Scientist: An arginine on a helix of our target, primosomal replication protein N, meets both CDR1 and CDR2 of a nanobody, and CDR3 as well.

The target sequence is: MNAVALHGELTEVEPLRHTPAGIPLLRFKLQHRSQQNEAGFKRQVECEMGAVAMGEVAVRLARLKAGQTVTVSGFLNRRNRMSRQVILHATEAETTKDDSHGDGETGQVRR

The starting nanobody is: EVQLVESGGGLVQPGGSLTLSCAASGFTVSDELMAWYRQAPGKKRELVAGIDWEGNIFYADSVKGRFTISRDNAKNSVYLQMNSLRAEDTAVYYCAAYVAFGSKLRVKKYWGQGTLVTVSS

Colleague: That is target Arg63, numbering each chain sequentially rather than by an antibody scheme. Its helix also carries Glu56, Val59, Arg60 and Ala62, and the site extends to the target's His18, Gly22 and Pro24. The structures and outcomes here are all computed, so treat them as plausible guesses rather than measurements.

Scientist: In the binder's CDR3, Leu105 hydrogen-bonds through its backbone to target Arg60. What does Leu105Ile do?

Colleague: It ranks lower than the parent, meaning the best design so far. The bond survives, but the pose shifts and binder Val107 loses its packing against target Glu56. Branching nearer the backbone may disturb the loop.

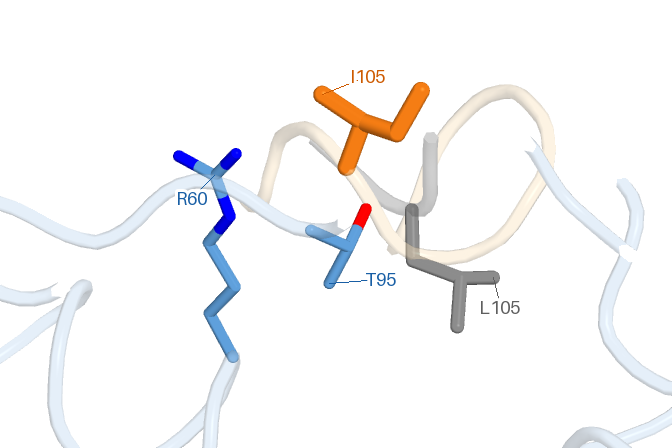
Leu105Ile near target Arg60 and Thr95, with the old side chain gray and overlaid on the new pose, the new one orange and target residues blue. In every panel, a dashed line is a polar contact in that particular model; some don't hold up in repeat predictions, and the text doesn't count them.

Scientist: Glu32 in CDR1 forms a salt bridge with target Arg63, and Trp53 in CDR2 lies against target Val59, Ala62 and Arg63. What about Glu32Trp/Trp53Glu?

Colleague: Computed binding goes down sharply, and no reliable pose emerges. Replacing a broad ring with a carboxylate probably suits that partly nonpolar patch poorly, though the swaps cannot be separated.

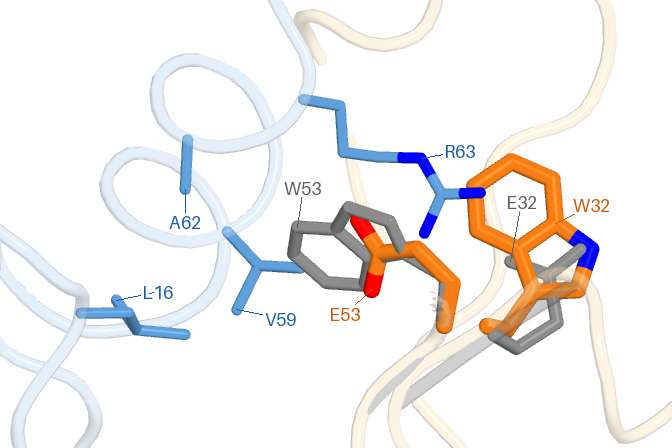
Glu32Trp/Trp53Glu laid onto the parent's pose, near target Leu16, Val59, Ala62 and Arg63.

Scientist: Glu32Arg/Tyr98Ala changes that same glutamate and a CDR3 tyrosine resting on target Pro24, Glu56 and Val59. How does it fare?

Colleague: The predicted effect is strongly negative, leaving the binder's placement uncertain. Alanine may leave a hollow where the ring sat, and arginine may repel target Arg63.

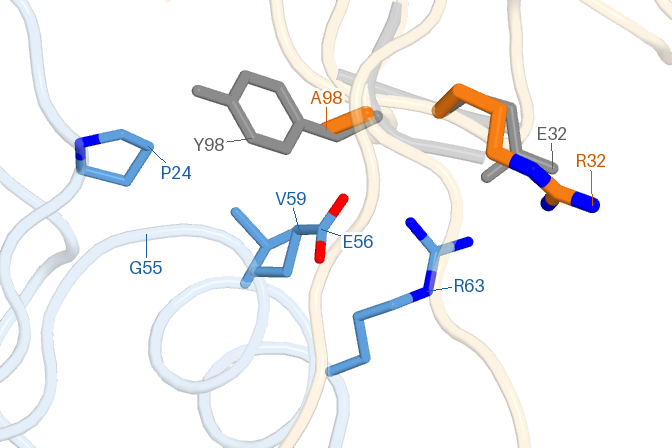
Glu32Arg/Tyr98Ala laid onto the parent's pose, near target Pro24, Glu56, Val59 and Arg63.

Scientist: Leu33 in CDR1 only grazes target Leu16, His18, Pro24, Val59 and Arg63. What happens with Leu33Thr?

Colleague: Predicted affinity decreases greatly, with no dependable pose. Such light contacts hardly explain it. Perhaps leucine fills space between the target's strand and helix, or supports its own loop, better than a small polar residue can.

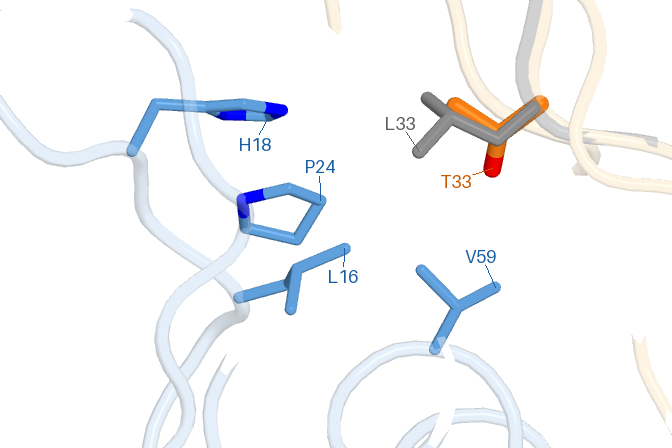
Leu33Thr laid onto the parent's pose, near target Leu16, His18, Pro24 and Val59.

Scientist: Lys109 in CDR3 leans on target Glu56 and hydrogen-bonds to it through the binder backbone. And Lys109Leu?

Colleague: The modelled interaction gets stronger, and this becomes the parent. Leucine keeps the backbone bond, suggesting that the positive charge is dispensable. No new contact explains the gain.

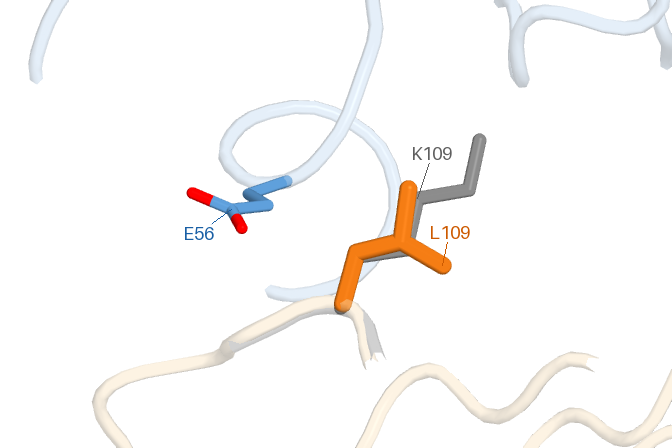
Lys109Leu beside target Glu56, with the old binder overlaid on the new pose.

Scientist: In this parent's CDR3, Phe101 touches the target's Val109, and Lys104 the target's Asp98. What comes of Phe101Glu/Lys104Gln?

Colleague: Computed binding goes down. Glu101 finds no lasting partner, while the Gln104 backbone bonds to target Arg60. Lost nonpolar contact, or a more negative loop near an acidic stretch of the target, could be responsible.

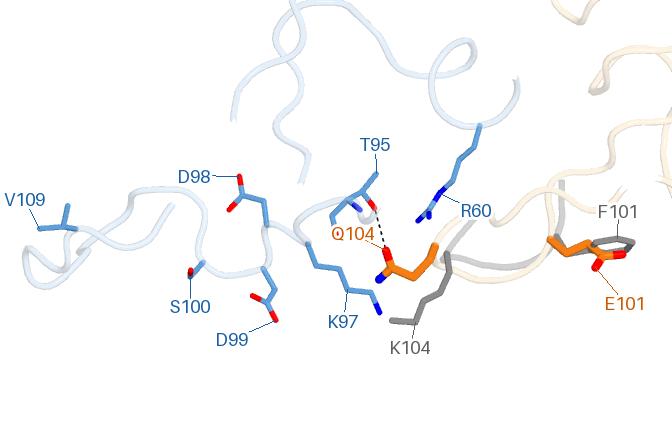
Phe101Glu/Lys104Gln with target residues including Arg60, Asp98 and Val109.

Scientist: Val107 in CDR3 nestles against target Glu56, Val59 and Arg60. How does Val107Asn compare?

Colleague: It ranks far lower and cannot be placed with confidence. Valine probably matches target Val59 and the carbon stems of its charged neighbours, where an amide would be buried without suitable partners.

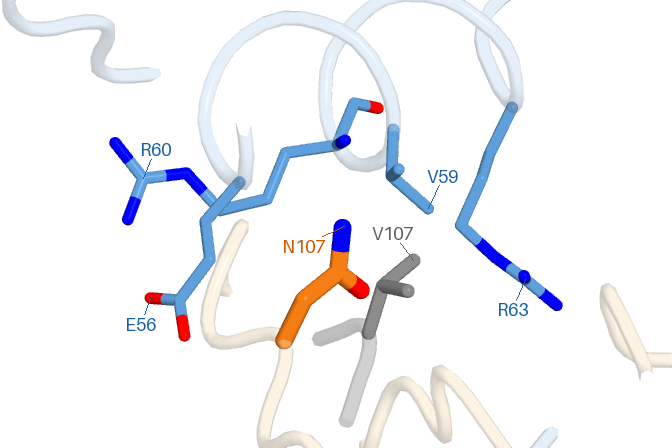
Val107Asn beside target Glu56, Val59, Arg60 and Arg63.

Scientist: Phe58 in CDR2 sits against target His18, while Ser103 in CDR3 has no consistent target contact. What about Phe58Tyr/Ser103Pro?

Colleague: Predicted affinity increases, and both swaps are carried forward. Tyr58 still meets target His18, and Pro103 gains no steady partner. The hydroxyl may add a polar interaction, or proline may stiffen the loop, but neither swap can take sole credit.

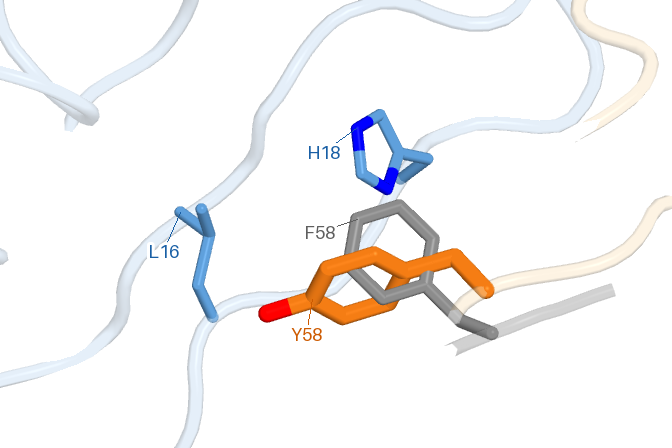
Phe58Tyr beside target Leu16 and His18.

Scientist: Binder Trp53 covers target Val59, Ala62 and Arg63. What does Trp53Tyr do?

Colleague: The modelled interaction gets much weaker, with no trustworthy pose. Being aromatic is apparently not enough, and this face of the helix seems to need the breadth of tryptophan's fused rings.

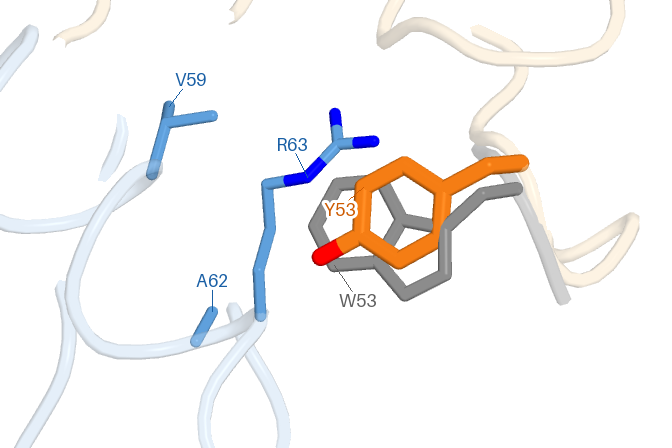
Trp53Tyr beside target Val59, Ala62 and Arg63.

Scientist: Tyr58Leu/Tyr98Asn replaces the binder's ring on target His18 and its ring on target Pro24, Glu56 and Val59. What follows?

Colleague: Computed binding goes down steeply, and the binding geometry is unresolved. Both positions lose a flat packing surface, and either loss could account for the drop.

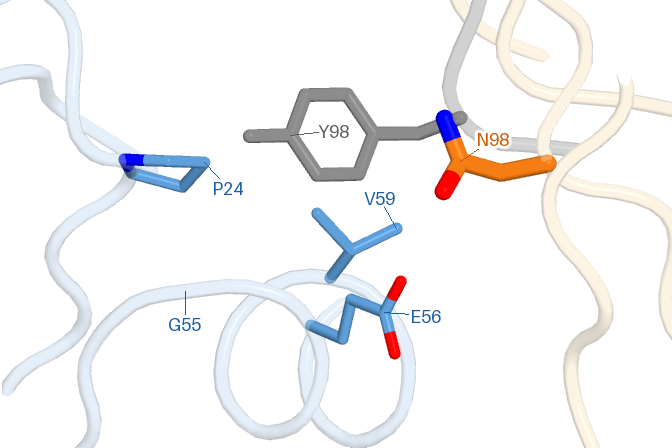
Tyr98Asn beside target Pro24, Gly55, Glu56 and Val59.

Scientist: And Tyr98Trp alone, on that same target patch of Pro24, Glu56 and Val59?

Colleague: The predicted effect is negative. Tryptophan keeps those contacts and reaches target Gly55, but binder Leu109 loses packing against target Glu56. The larger ring may gain its surface at a neighbour's expense.

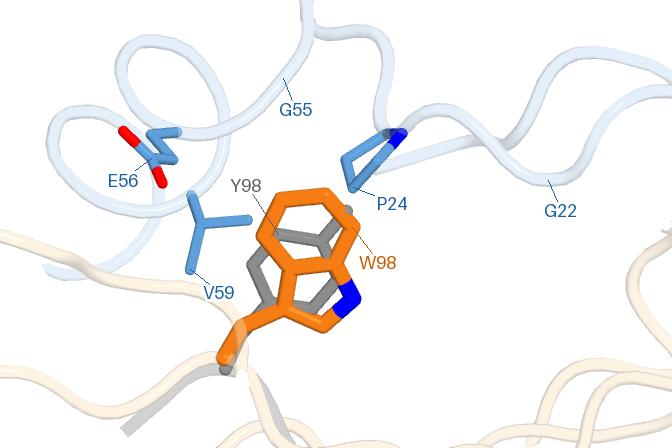
Tyr98Trp beside target Gly22, Pro24, Gly55, Glu56 and Val59.

Scientist: Binder Lys104 now has a backbone hydrogen bond to target Arg60 and a salt bridge with target Glu94. Nearby in CDR3, Arg106 just brushes that Arg60. How does Lys104Tyr/Arg106Gln do?

Colleague: That design ranks lower. Tyr104 keeps the backbone bond and rests on target Lys97, but the salt bridge is gone, and Gln106 still only skims target Arg60. Removing positive charge near target Glu94 is a plausible cost.

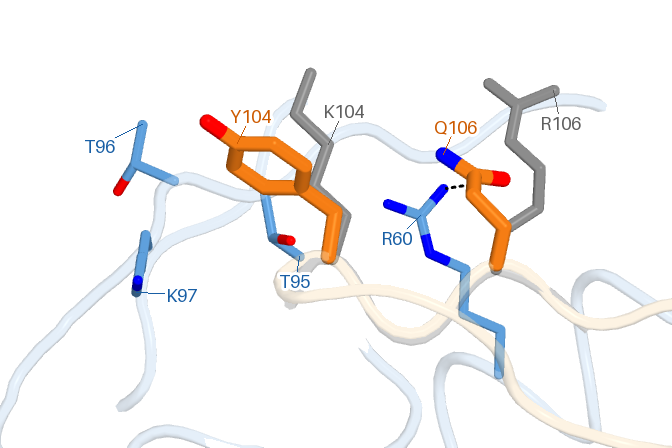
Lys104Tyr/Arg106Gln near target Arg60, Thr95, Thr96 and Lys97, with the old binder overlaid on the new pose.

Scientist: In the parent's CDR3, Leu105 lightly touches target Arg60 and Leu64, and Lys108 grazes target Glu56. What about Leu105Trp/Lys108Tyr?

Colleague: Predicted affinity decreases by a wide margin. The Trp105 backbone bonds to target Arg60, and Tyr108 hardly reaches target Glu56. These contacts do not explain the drop, though bulky rings might strain the loop.

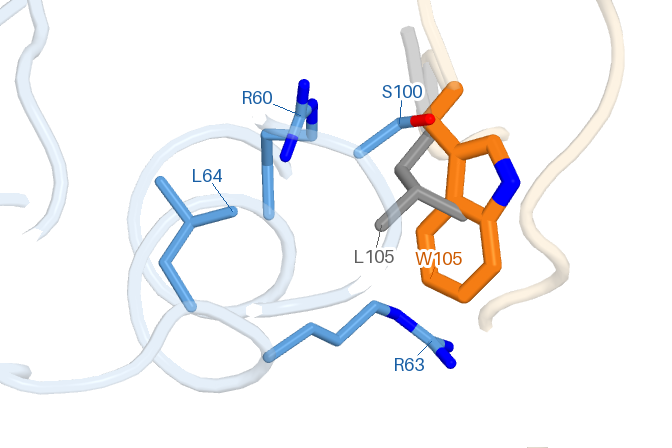
Leu105Trp near target Arg60, Arg63, Leu64 and Ser100.

Scientist: What does Val107Phe do where the binder's valine meets target Glu56, Val59 and Arg60?

Colleague: The modelled interaction gets far weaker, and no convincing pose remains. Phenylalanine is nonpolar but probably too large. Together with the asparagine result, this suggests that both size and polarity matter here.

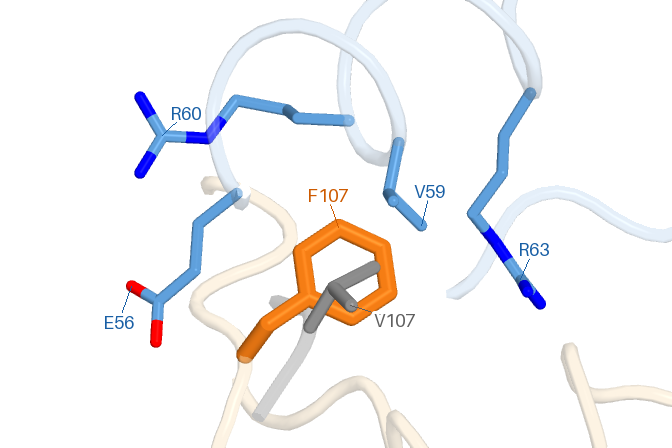
Val107Phe beside target Glu56, Val59, Arg60 and Arg63.

Scientist: Binder Tyr58 lies on target His18, and Ala100 in CDR3 on target Arg63. How does Tyr58Phe/Ala100Val fare?

Colleague: Computed binding goes down, although both contacts persist. The missing hydroxyl could matter, or valine could crowd the arginine, and this design cannot tell us which.

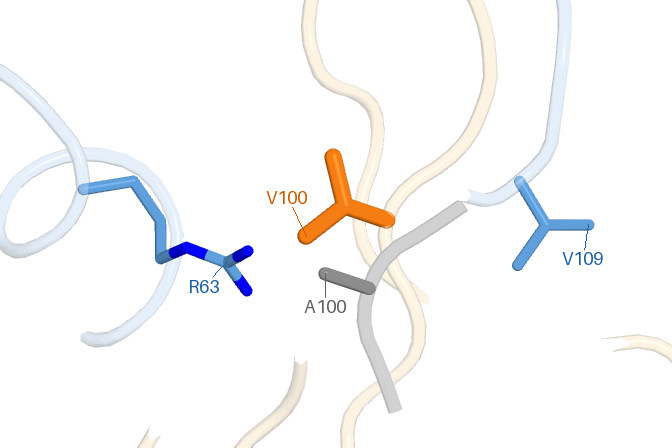
Ala100Val near target Arg63 and Val109.

Scientist: Binder Glu32 still has its salt bridge with target Arg63. What happens with Glu32Gly?

Colleague: The predicted effect is positive, making this the parent. Gly32 scarcely touches the arginine, while binder Tyr98 gains contact with target Gly55. The salt bridge seems expendable, and glycine may let the binder settle more snugly, which tryptophan or arginine there presumably would not.

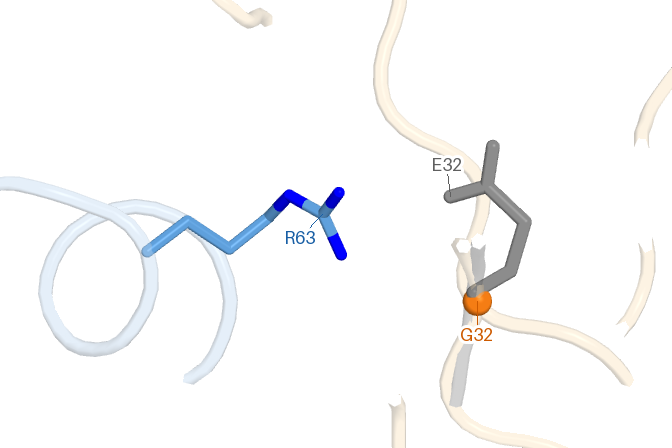
Glu32Gly beside target Arg63.

Scientist: Asp31 in CDR1 bonds through its backbone to target Arg63, and binder Val107 still sits against target Glu56, Val59 and Arg60. What about Asp31Trp/Val107Gln?

Colleague: It ranks far lower, with no reliable placement. A longer, polar residue at 107 would fit the earlier losses there, but the tryptophan may contribute too.

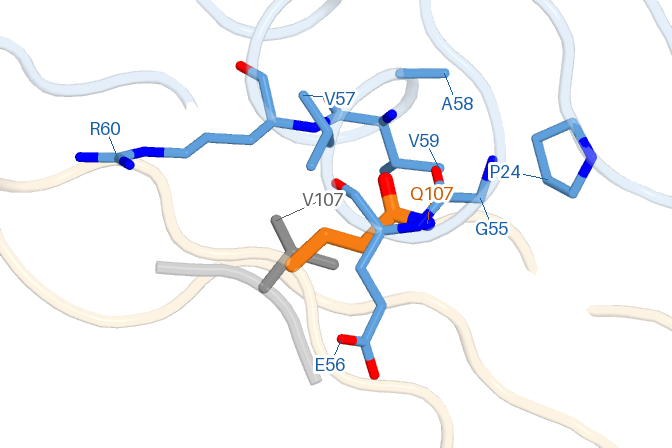
Val107Gln laid onto the parent's pose, with target residues including Pro24, Glu56, Val59 and Arg60.

Scientist: Which design comes out best overall?

Colleague: The one carrying Glu32Gly/Phe58Tyr/Ser103Pro/Lys109Leu: EVQLVESGGGLVQPGGSLTLSCAASGFTVSDGLMAWYRQAPGKKRELVAGIDWEGNIYYADSVKGRFTISRDNAKNSVYLQMNSLRAEDTAVYYCAAYVAFGPKLRVKLYWGQGTLVTVSS

It ranks far higher than the start, and its predicted interface is moderately confident. In that complex, binder Tyr58 also hydrogen-bonds to the backbone of target Leu16.

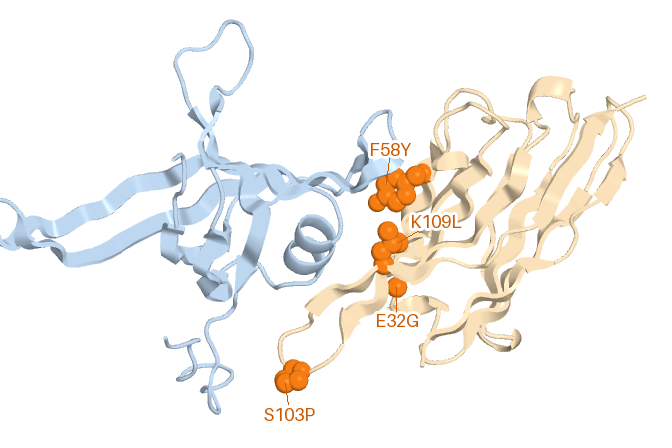
The whole final complex, with the target pale blue, the binder pale orange and side chains that differ from the start as orange spheres.

Scientist: So what does this target want from a binder?

Colleague: The predictions favor closely fitted packing around target Val59, with a broad tryptophan at binder position 53, tyrosine at 98 and a compact, nonpolar valine at 107. They also favor keeping the binder's Leu33, however light its contacts look. On the strand side, binder Tyr58 and framework Leu47 cover target His18, while framework Tyr37 bonds to the backbone of target Gly22, though neither framework position is varied here.

The helix's charged residues, Arg63, Arg60 and Glu56, are met by the binder's backbone at 31, 104 and 109 respectively. Opposite charges are not automatically preferred there, since glycine ranks above glutamate at 32 and leucine above lysine at 109. More tentatively, because the evidence comes from paired swaps, the predictions favor alanine at 100, proline at 103 and a positive side chain at 104 or 106 near target Glu94. They disfavor a smaller side chain at 53, removing or enlarging the ring at 98, polar or bulky residues at 107, and large aromatics at 105 and 108 together.